# Reshaping a nanobody against a Mycolicibacter DNA-binding protein

The target was a sigma factor-like helix-turn-helix DNA-binding protein from Mycolicibacter, possibly a single domain of it. The binding site spanned several helices and the loops beside them.

Target sequence: MTTDDQARLRFDSASSALHRDLTPNRTTVAAALAQLSAEHRTLLHRAYYYGWSTEQIAVDLEIAEGSVKTQLHYALRTLQQTLRDMGPVP

Starting nanobody: QVQLVESGGGLVQPGGSLRLSCAASRSLDDVVVMGWYRQAPGKERESVASHLILGSTSYADSVKGRFTISRDNAKNTVYLQMNSLKPEDTAVYYCTTRYIGVGEESWGQGTQVTVSS

The predicted pose of the binder on its target:
């Protein structure tokens, strides 16, 4: 089961963004995710693919919610920058 | 709390086009999911288009090839381009977004699209 398959399982709760006519391809997304630290990848996986709030993530990982918020923001920005560096639009 | 305001709906002939706009009160930089739903009279609300920031764009089978979701971050606006419109596309269209780390999506008030000969 791929990362995209799990994202589709969360489809009804809302999904998707098309950044200025862009959609990153799946190979580029997987490569970008692989470049993140294990900690950042876990946070993004829970927030993005599971659709969890920072409170839910904090409870699940037993860390302060403020830390989740800070690190999730950095993880998302890091991922976005990595995608910009790797993944052109056709 | 983000507010979403849809616009661009209206009356259009079959075969026509409309572009719906959804203005967000907050930057779209942290949006990880965006979508459009519609509800026709007497029917359940259905997903029309959705896009995962890290993955796929998906469309209902009934609109594939005719509708395109997009956004303009400079304007904090999400779009739905609707081409080759059919009477069965008549509905109220709702914009949705979900920001990272927020467990629920935000919804707009909807905009009416009527496709009639």
């Amino acid at each position: 089961m791929t990362t995209d398959d799990q994202a589709r399982l969360r489809f009804d709760s809302a999904s998707s963004a098309l950044h200025r006519d862009l959609t990153p391809n799946r190979t580029t997304v997987a490569a970008a995710l692989a470049q993140l630290s294990a900690e950042h990848r876990t946070l993004l996986h829970r927030a993005y693919y599971y659709g969890w709030s920072t409170e839910q993530i904090a409870v699940d990982l037993e860390i302060a919610e403020g830390s989740v918020k800070t690190q999730l923001h950095y993880a998302l920005r890091t991922l976005q920058q990595t995608l910009r560096d790797m993944g052109p639009v056709p | 709390q983000v507010q979403l305001v849809e616009s661009g709906g209206g009356l259009v002939q079959p075969g026509g086009s409309l572009r719906l706009s959804c203005a967000a009160s907050r930057s779209l930089d942290d949006v990880v999911v965006m979508g459009w739903y519609r509800q026709a009279p007497g029917k359940e609300r259905e997903s029309v288009a959705s896009h995962l920031i890290l993955g796929s764009t998906s469309y209902a089978d009934s609109v594939k090839g005719r509708f395109t979701i997009s956004r303009d971050n400079a304007k904090n606006t999400v779009y739905l381009q609707m081409n080759s419109l059919k009477p069965e596309d008549t509905a109220v269209y709702y914009c949705t977004t979900r920001y990272i780390g927020v467990g629920e999506e935000s919804w707009g008030q909807g905009t009416q699209v009527t496709v009639s000969s």

Every structure here was predicted, and every verdict on binding was computed from those interfaces rather than measured. Residues are numbered sequentially along each chain, without an antibody numbering scheme. Mutations were always in the nanobody, and each variant was built from and compared with the incumbent, the best design up to that point.

## The CDR loops and their flanks

The first variant changed Ser58 to Trp in CDR2 and Arg98 to Phe in CDR3. Ser58 had no stable target contact, while Arg98 hydrogen-bonded to the backbone of target Ala47 and Tyr48. The predicted loss was large, and the model could not place the nanobody with confidence. Phenylalanine cannot replace arginine's hydrogen bonds, though the bulky tryptophan may also have contributed.

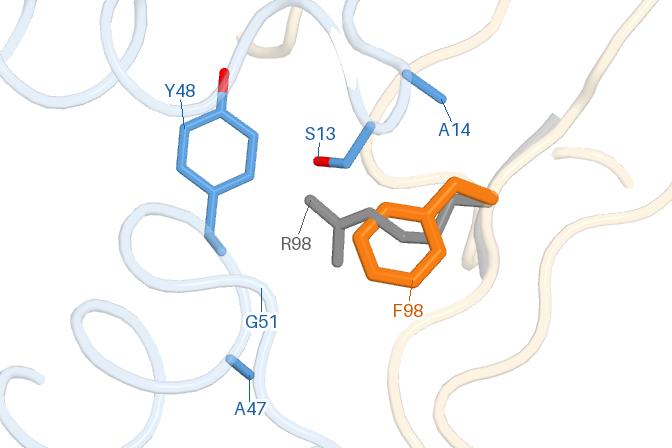
Arg98 to Phe, overlaid on the incumbent's pose near target Ala47, Tyr48 and Gly51, with the old side chain gray, the new one orange and target residues blue. Throughout, dashed lines are the polar contacts of just the one model drawn; the text follows the consensus of the predictions, so the two can differ.

Next came Met34 to Tyr in CDR1 and Gly101 to Tyr in CDR3. Met34 had no regular partner on the target, but Gly101 shared a backbone-to-backbone hydrogen bond with target Thr54. By the model, this variant was far less likely to bind, and no reliable pose emerged. A ring may not fit where two backbones approach so closely.

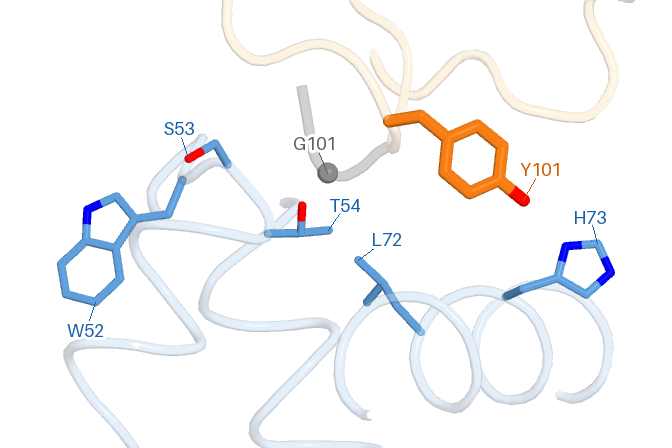
Gly101 to Tyr on the incumbent's pose, near target Trp52, Thr54 and His73.

Another variant combined Asp30 to Ser, Gly35 to Asp and Val102 to Thr. Asp30 grazed target His73 and Leu76, Val102 grazed target Trp52 and Ser53, and Gly35 made no lasting contact. A large predicted loss followed, with an uncertain binding position. Such light contacts explained little, although a charge at position 35 might have disturbed the nanobody itself.

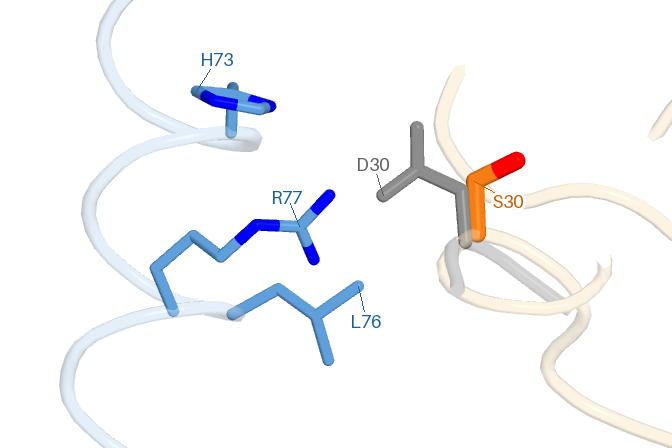
Asp30 to Ser on the incumbent's pose, beside target His73, Leu76 and Arg77.

Ser50 to Glu, Ile53 to Lys and Gly103 to Glu were then tried together. Ile53 packed against target Tyr48, Gly103 brushed target residues 51 to 53, and Ser50 had no steady partner. The model rated binding much less likely and found no dependable pose. Burying lysine's charge in place of a hydrophobic contact was one plausible cost.

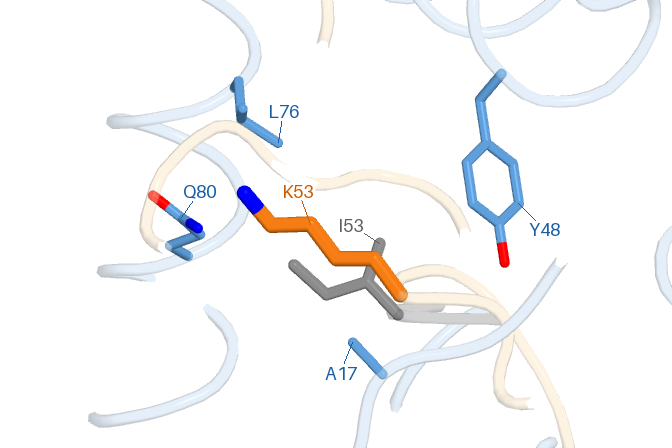
Ile53 to Lys on the incumbent's pose, near target Tyr48, Leu76 and Gln80.

The following variant changed Gly35 to Ala, His51 to Tyr and Ser58 to Tyr. Only His51 had met the target, lightly, at Leu22 and Thr23. The predicted loss was again large, with no trustworthy placement. All three side chains grew, so crowding was possible, but the contacts identified no cause.

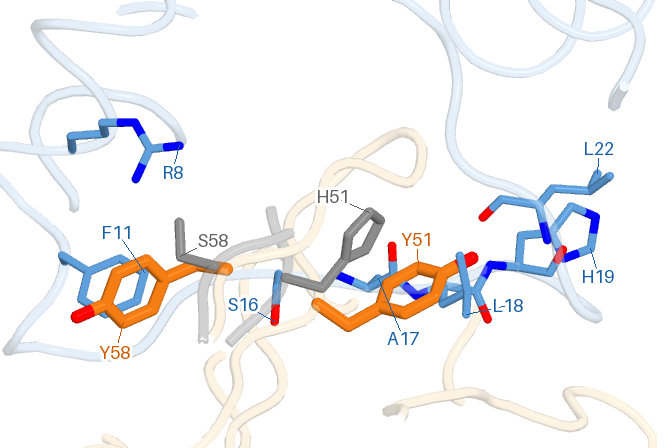
His51 to Tyr and Ser58 to Tyr on the incumbent's pose, near target Phe11, Leu18 and Leu22.

## The surface around target Tyr48

Leu52 to Met and Gly55 to Glu in CDR2 were combined with Ile100 to Leu in CDR3. Leu52 rested on target Tyr48, and Gly55 skimmed target Thr23, Pro24 and Tyr48. Ile100 packed against target Ala47, Leu72 and Leu76. This variant was more likely to bind, by the model, and became the incumbent.

In a shifted pose, Met52 stayed on target Tyr48, Glu55 made a backbone hydrogen bond to target Thr23, and Leu100 added target Leu44 and Tyr48 to the old contacts. The extra packing or hydrogen bonding may have helped, but no mutation could be credited alone.

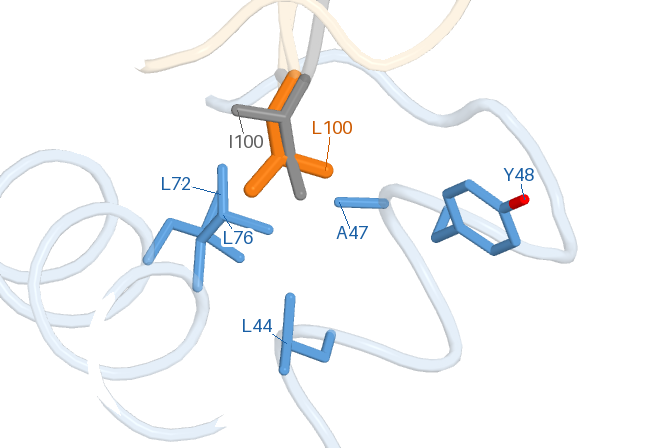
Ile100 to Leu among target Leu44, Ala47, Tyr48, Leu72 and Leu76.

The next mutations were Leu54 to Arg, Gly101 to Leu and Gly103 to Ser. The nanobody's Leu54 packed against target Val29, Tyr48 and Leu79 and made a backbone hydrogen bond to that tyrosine. Gly101 paired with target Thr54, and Gly103 brushed target Gly51 and Ser53. The model predicted a large loss and settled on no convincing pose. Arginine probably suited the hydrophobic surface poorly, and leucine may have hindered the backbone pairing.

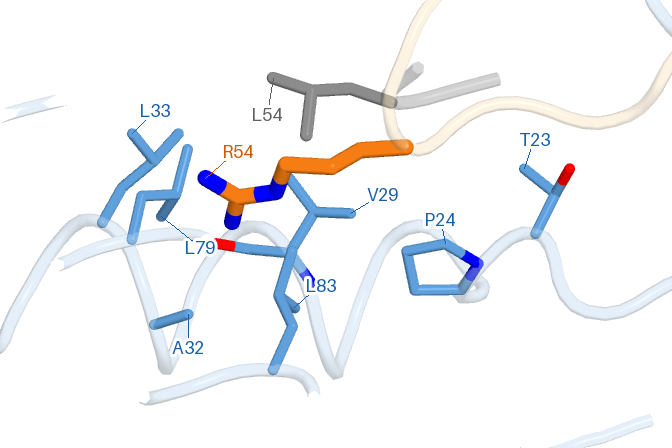
Leu54 to Arg on the incumbent's pose, near target Val29, Leu33, Leu79 and Leu83.

Ser56 to Pro was paired with the reversion of Leu100 to Ile. Ser56 just reached target Thr23, while Leu100 sat among target Leu44, Ala47, Tyr48, Leu72 and Leu76. The result was a predicted gain, and both mutations were carried forward.

Pro56 made no stable contact, and Ile100 gave up packing on target Leu44 and Tyr48. Elsewhere, Asp30 settled against target His73 and Glu55 lost its bond to target Thr23. Proline restricts backbone motion and may have steadied CDR2, though its effect was not isolated.

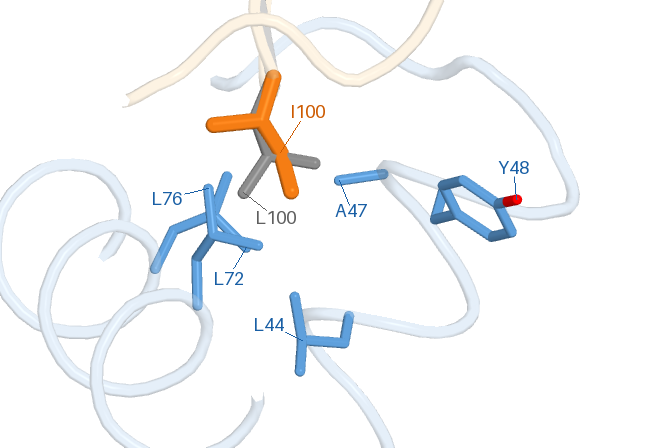
Leu100 to Ile beside target Leu44, Ala47, Tyr48, Leu72 and Leu76.

## Nanobody positions 53 and 100 and their surroundings

One variant changed both Ile53 to Leu and Ile100 to Leu. Ile53 now only skimmed target Tyr48, Leu76 and Gln80, while Ile100 packed on target Ala47, Leu72 and Leu76. Conservative as these mutations were, the model found binding far less likely.

Both leucines packed on target Tyr48, and Leu100 also reached target Leu44. Met52 and Glu55 engaged target Tyr49, and Arg98 bonded to the backbone of target Tyr48. However, Asp30 and Val32 lost their packing on target His73 and Leu76, respectively. Gains in CDR2 and CDR3 may have come at CDR1's expense.

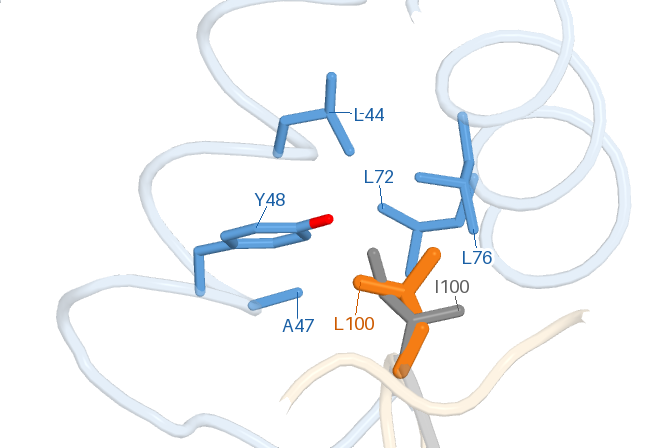
Ile100 to Leu near target Leu44, Ala47, Tyr48, Leu72 and Leu76.

Ile53 to Leu and Ile100 to Leu were tried again, alongside Glu105 to Asp at a CDR3 position with no steady target contact. This gave a predicted loss, though a smaller one. The leucines packed as before, Asp105 found no partner, and Asp30 again left target His73. Val32 kept its contact with target Leu76, which might account for the milder result.

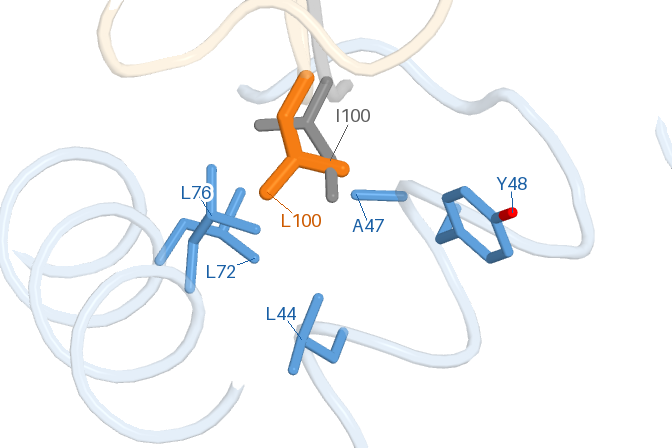
Ile100 to Leu near target Leu44, Tyr48 and Leu76, with the incumbent overlaid on the variant's pose.

The same two leucine mutations were next joined by Ser58 to Glu, at another position without a lasting contact. The predicted loss was large. The pose moved, Leu53 packed on target Tyr48 and made a backbone hydrogen bond to it, and Leu100 reached target Leu44. Glu58 stayed unengaged. The bonds from Glu55 and Arg98 reappeared, as did Met52's packing on target Tyr49, but Val32 again lost target Leu76, suggesting a similar trade.

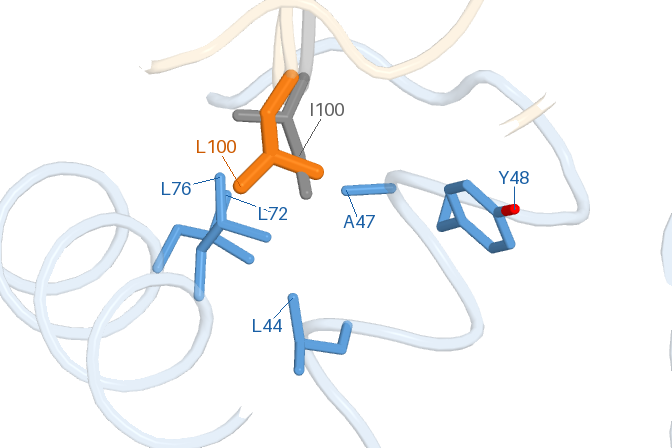
Ile100 to Leu with target Leu44, Ala47, Tyr48, Leu72 and Leu76.

Met34 to Ala, also at a position with no stable contact, then accompanied Ile53 to Leu and Ile100 to Leu. By the model, this variant was about as likely to bind as the incumbent, which stayed in place.

Leu53 only brushed the target, Leu100 made its wider set of contacts, and Arg98 bonded to the backbone of target Tyr48. Asp30 and Val32 still lost their hold on target His73 and Leu76, so those losses alone could not explain the earlier results. Only Ala34 distinguished this variant from the leucine pair by itself, so it evidently helped in that setting. Having no steady target contact, it perhaps acted by changing how the loops sat.

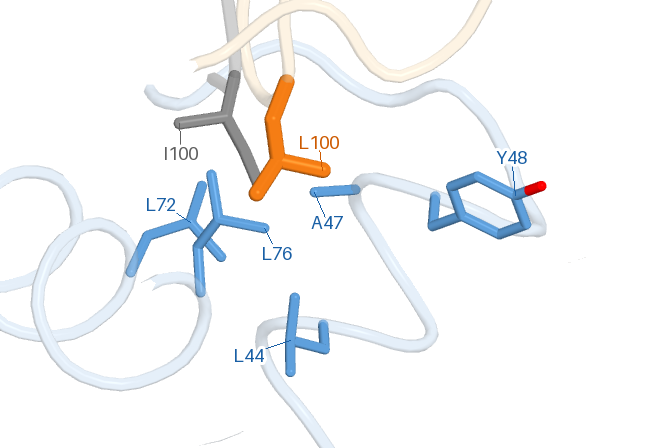
Ile100 to Leu amid target Leu44, Ala47, Tyr48, Leu72 and Leu76.

Val32 to Phe was then combined with Gly103 to Pro. Val32 packed against target Tyr48 and Leu76, and Gly103 lay lightly against target Gly51 and Ser53. Binding became much less likely in the model, and the pose was unresolved. The ring may have overfilled valine's space, or proline may have distorted CDR3.

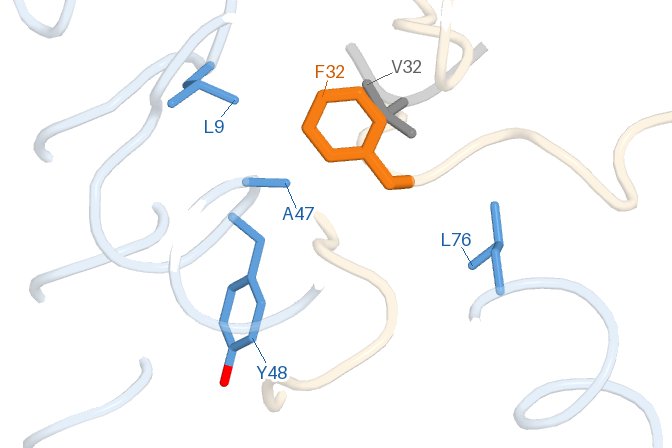
Val32 to Phe near target Leu9, Ala47, Tyr48 and Leu76.

The next variant brought together Met34 to Ala, Ile53 to Leu and Ser58 to Glu. Of the old residues, only Ile53 touched the target, lightly, at Tyr48, Leu76 and Gln80. The model predicted a gain, and all three mutations passed into the new incumbent.

Leu53 brushed target Tyr48, Leu76 and Leu79, while Ala34 and Glu58 made no steady contact. Asp29 gained a backbone hydrogen bond to target Gln80, Leu54 packed on target Tyr49, and Arg98 bonded to the backbone of target Tyr48. Asp30 left target His73, and Val32 left target Leu76. The benefit seemed indirect, arising from how neighboring residues were positioned.

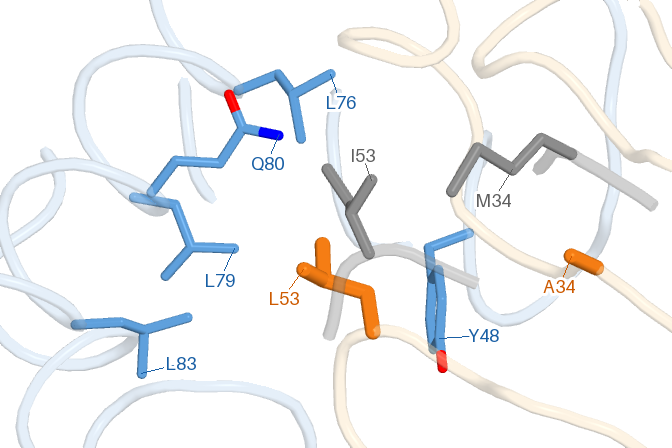
Ile53 to Leu and Met34 to Ala, with target Tyr48, Leu76, Leu79 and Gln80.

## The polar rim and the CDR2 turn

Asp29 to Asn was tested with Gly101 to Ala. Asp29 made backbone hydrogen bonds to target Arg77 and Gln80, and Gly101 still paired with target Thr54. A large loss was predicted, without a credible pose. Asparagine removed a negative charge near the target's arginine, and even a methyl group may have disturbed the backbone pairing at position 101.

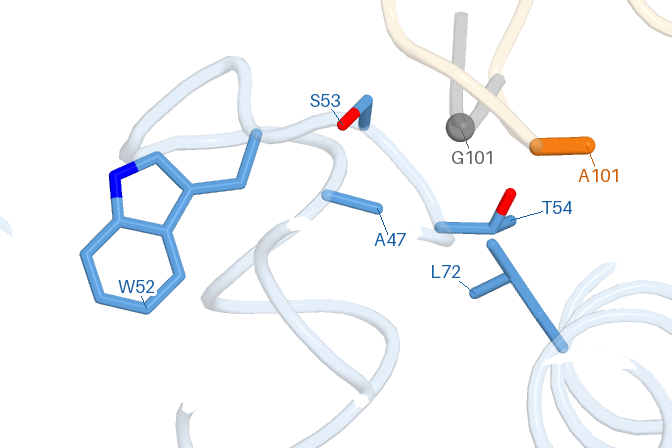
Gly101 to Ala on the incumbent's pose, near target Trp52, Ser53 and Thr54.

Another variant carried Asp30 to Ala, Glu55 to Asp and Gly101 to Asp. Asp30 packed on target Leu76 and formed a salt bridge with target Arg77. Glu55 skimmed target Arg10, Phe11, Tyr48 and Tyr49, and Gly101 bonded to target Thr54. The model judged this variant less likely to bind.

The pose shifted, and Ala30 only grazed target His73 and Leu76. Asp55 hydrogen-bonded to target Tyr48, Asp101 packed on and bonded to target His73, and Ile100 reached target Leu44. Position 101 could therefore hold a side chain, but the new contacts apparently did not repay the lost salt bridge and backbone pairing.

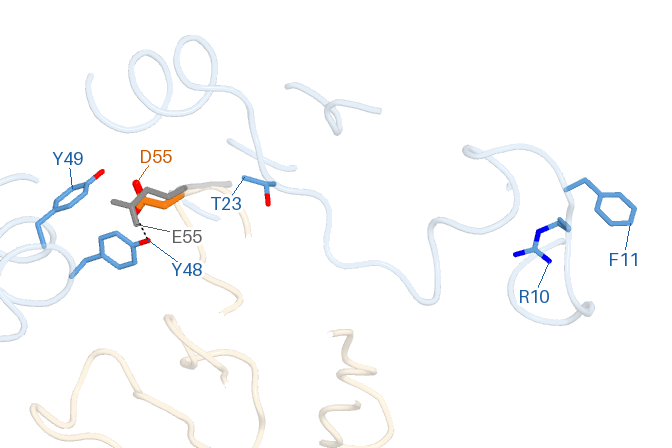
Glu55 to Asp near target Arg10, Phe11, Tyr48 and Tyr49.

His51 to Gln and Pro56 to Leu followed in CDR2. His51 had no regular target contact by this point, and Pro56 just touched target Thr23. The outcome was a large predicted loss.

In an altered pose, Gln51 remained unengaged and Leu56 packed on target Asn25, Arg26 and Val29. Leu54 lost both its packing on target Val29 and its backbone bond to target Tyr48, suggesting that the new leucine displaced it. Asp30 traded target Leu76 for a bond to target His73, while Val32 and Leu53 gained packing on target Leu76 and Leu79, respectively.

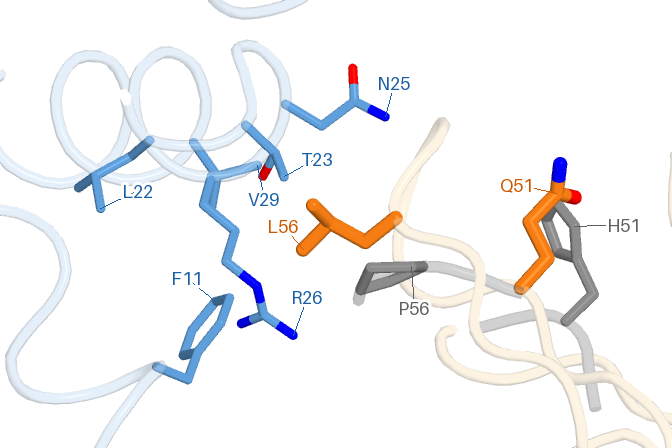
Pro56 to Leu and His51 to Gln, near target Thr23, Asn25, Arg26 and Val29.

Leu53 to Ile was then paired with Ile100 to Leu. Leu53 brushed target Tyr48, Leu76 and Leu79, and Ile100 packed on target Ala47, Tyr48, Leu72 and Leu76. By the model, the variant was less likely to bind.

Ile53 touched only lightly, and Leu100 added target Leu44. As the pose moved, Asp29 lost its bonds to target Arg77 and Gln80, and Asp30 lost its salt bridge. The extra packing probably could not offset these polar losses.

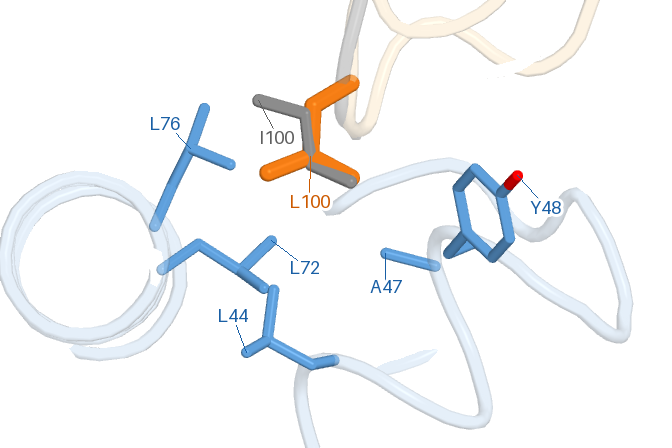
Ile100 to Leu against target Leu44, Ala47, Tyr48, Leu72 and Leu76.

## The interface as a whole

The best design was the standing incumbent, carrying Met34 to Ala, Leu52 to Met, Ile53 to Leu, Gly55 to Glu, Ser56 to Pro and Ser58 to Glu. Its interface was confidently predicted, and by the model it was far more likely to bind than the starting nanobody.

Final nanobody: QVQLVESGGGLVQPGGSLRLSCAASRSLDDVVVAGWYRQAPGKERESVASHMLLEPTEYADSVKGRFTISRDNAKNTVYLQMNSLKPEDTAVYYCTTRYIGVGEESWGQGTQVTVSS

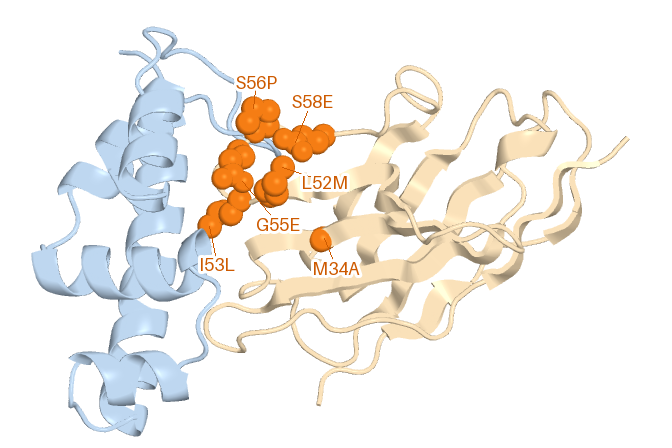
The final complex, with the target pale blue, the nanobody pale orange and side chains that differ from the start shown as orange spheres.

The predictions favored aliphatic side chains around target Tyr48: a small valine at nanobody position 32, leucine at 54 reaching target Val29, Tyr49 and Leu79, and isoleucine at 100 covering target Ala47, Leu72 and Leu76. Around this core they favored Arg98 donating hydrogen bonds to the backbone of target Ala47 and Tyr48, Gly101 pairing with target Thr54, and aspartates at 29 and 30 facing target Arg77 and Gln80. A small alanine at nanobody position 34 appeared to help indirectly.

Since mutations came in groups, the warnings applied to combinations. The predictions disfavored those that put positive charge at nanobody positions 53 or 54, aromatic rings at 32 or 98, leucine at 56 or any tested replacement at 101. They also gave no consistent reward for extra contacts, such as those of Leu100, when the surrounding loops lost contacts of their own.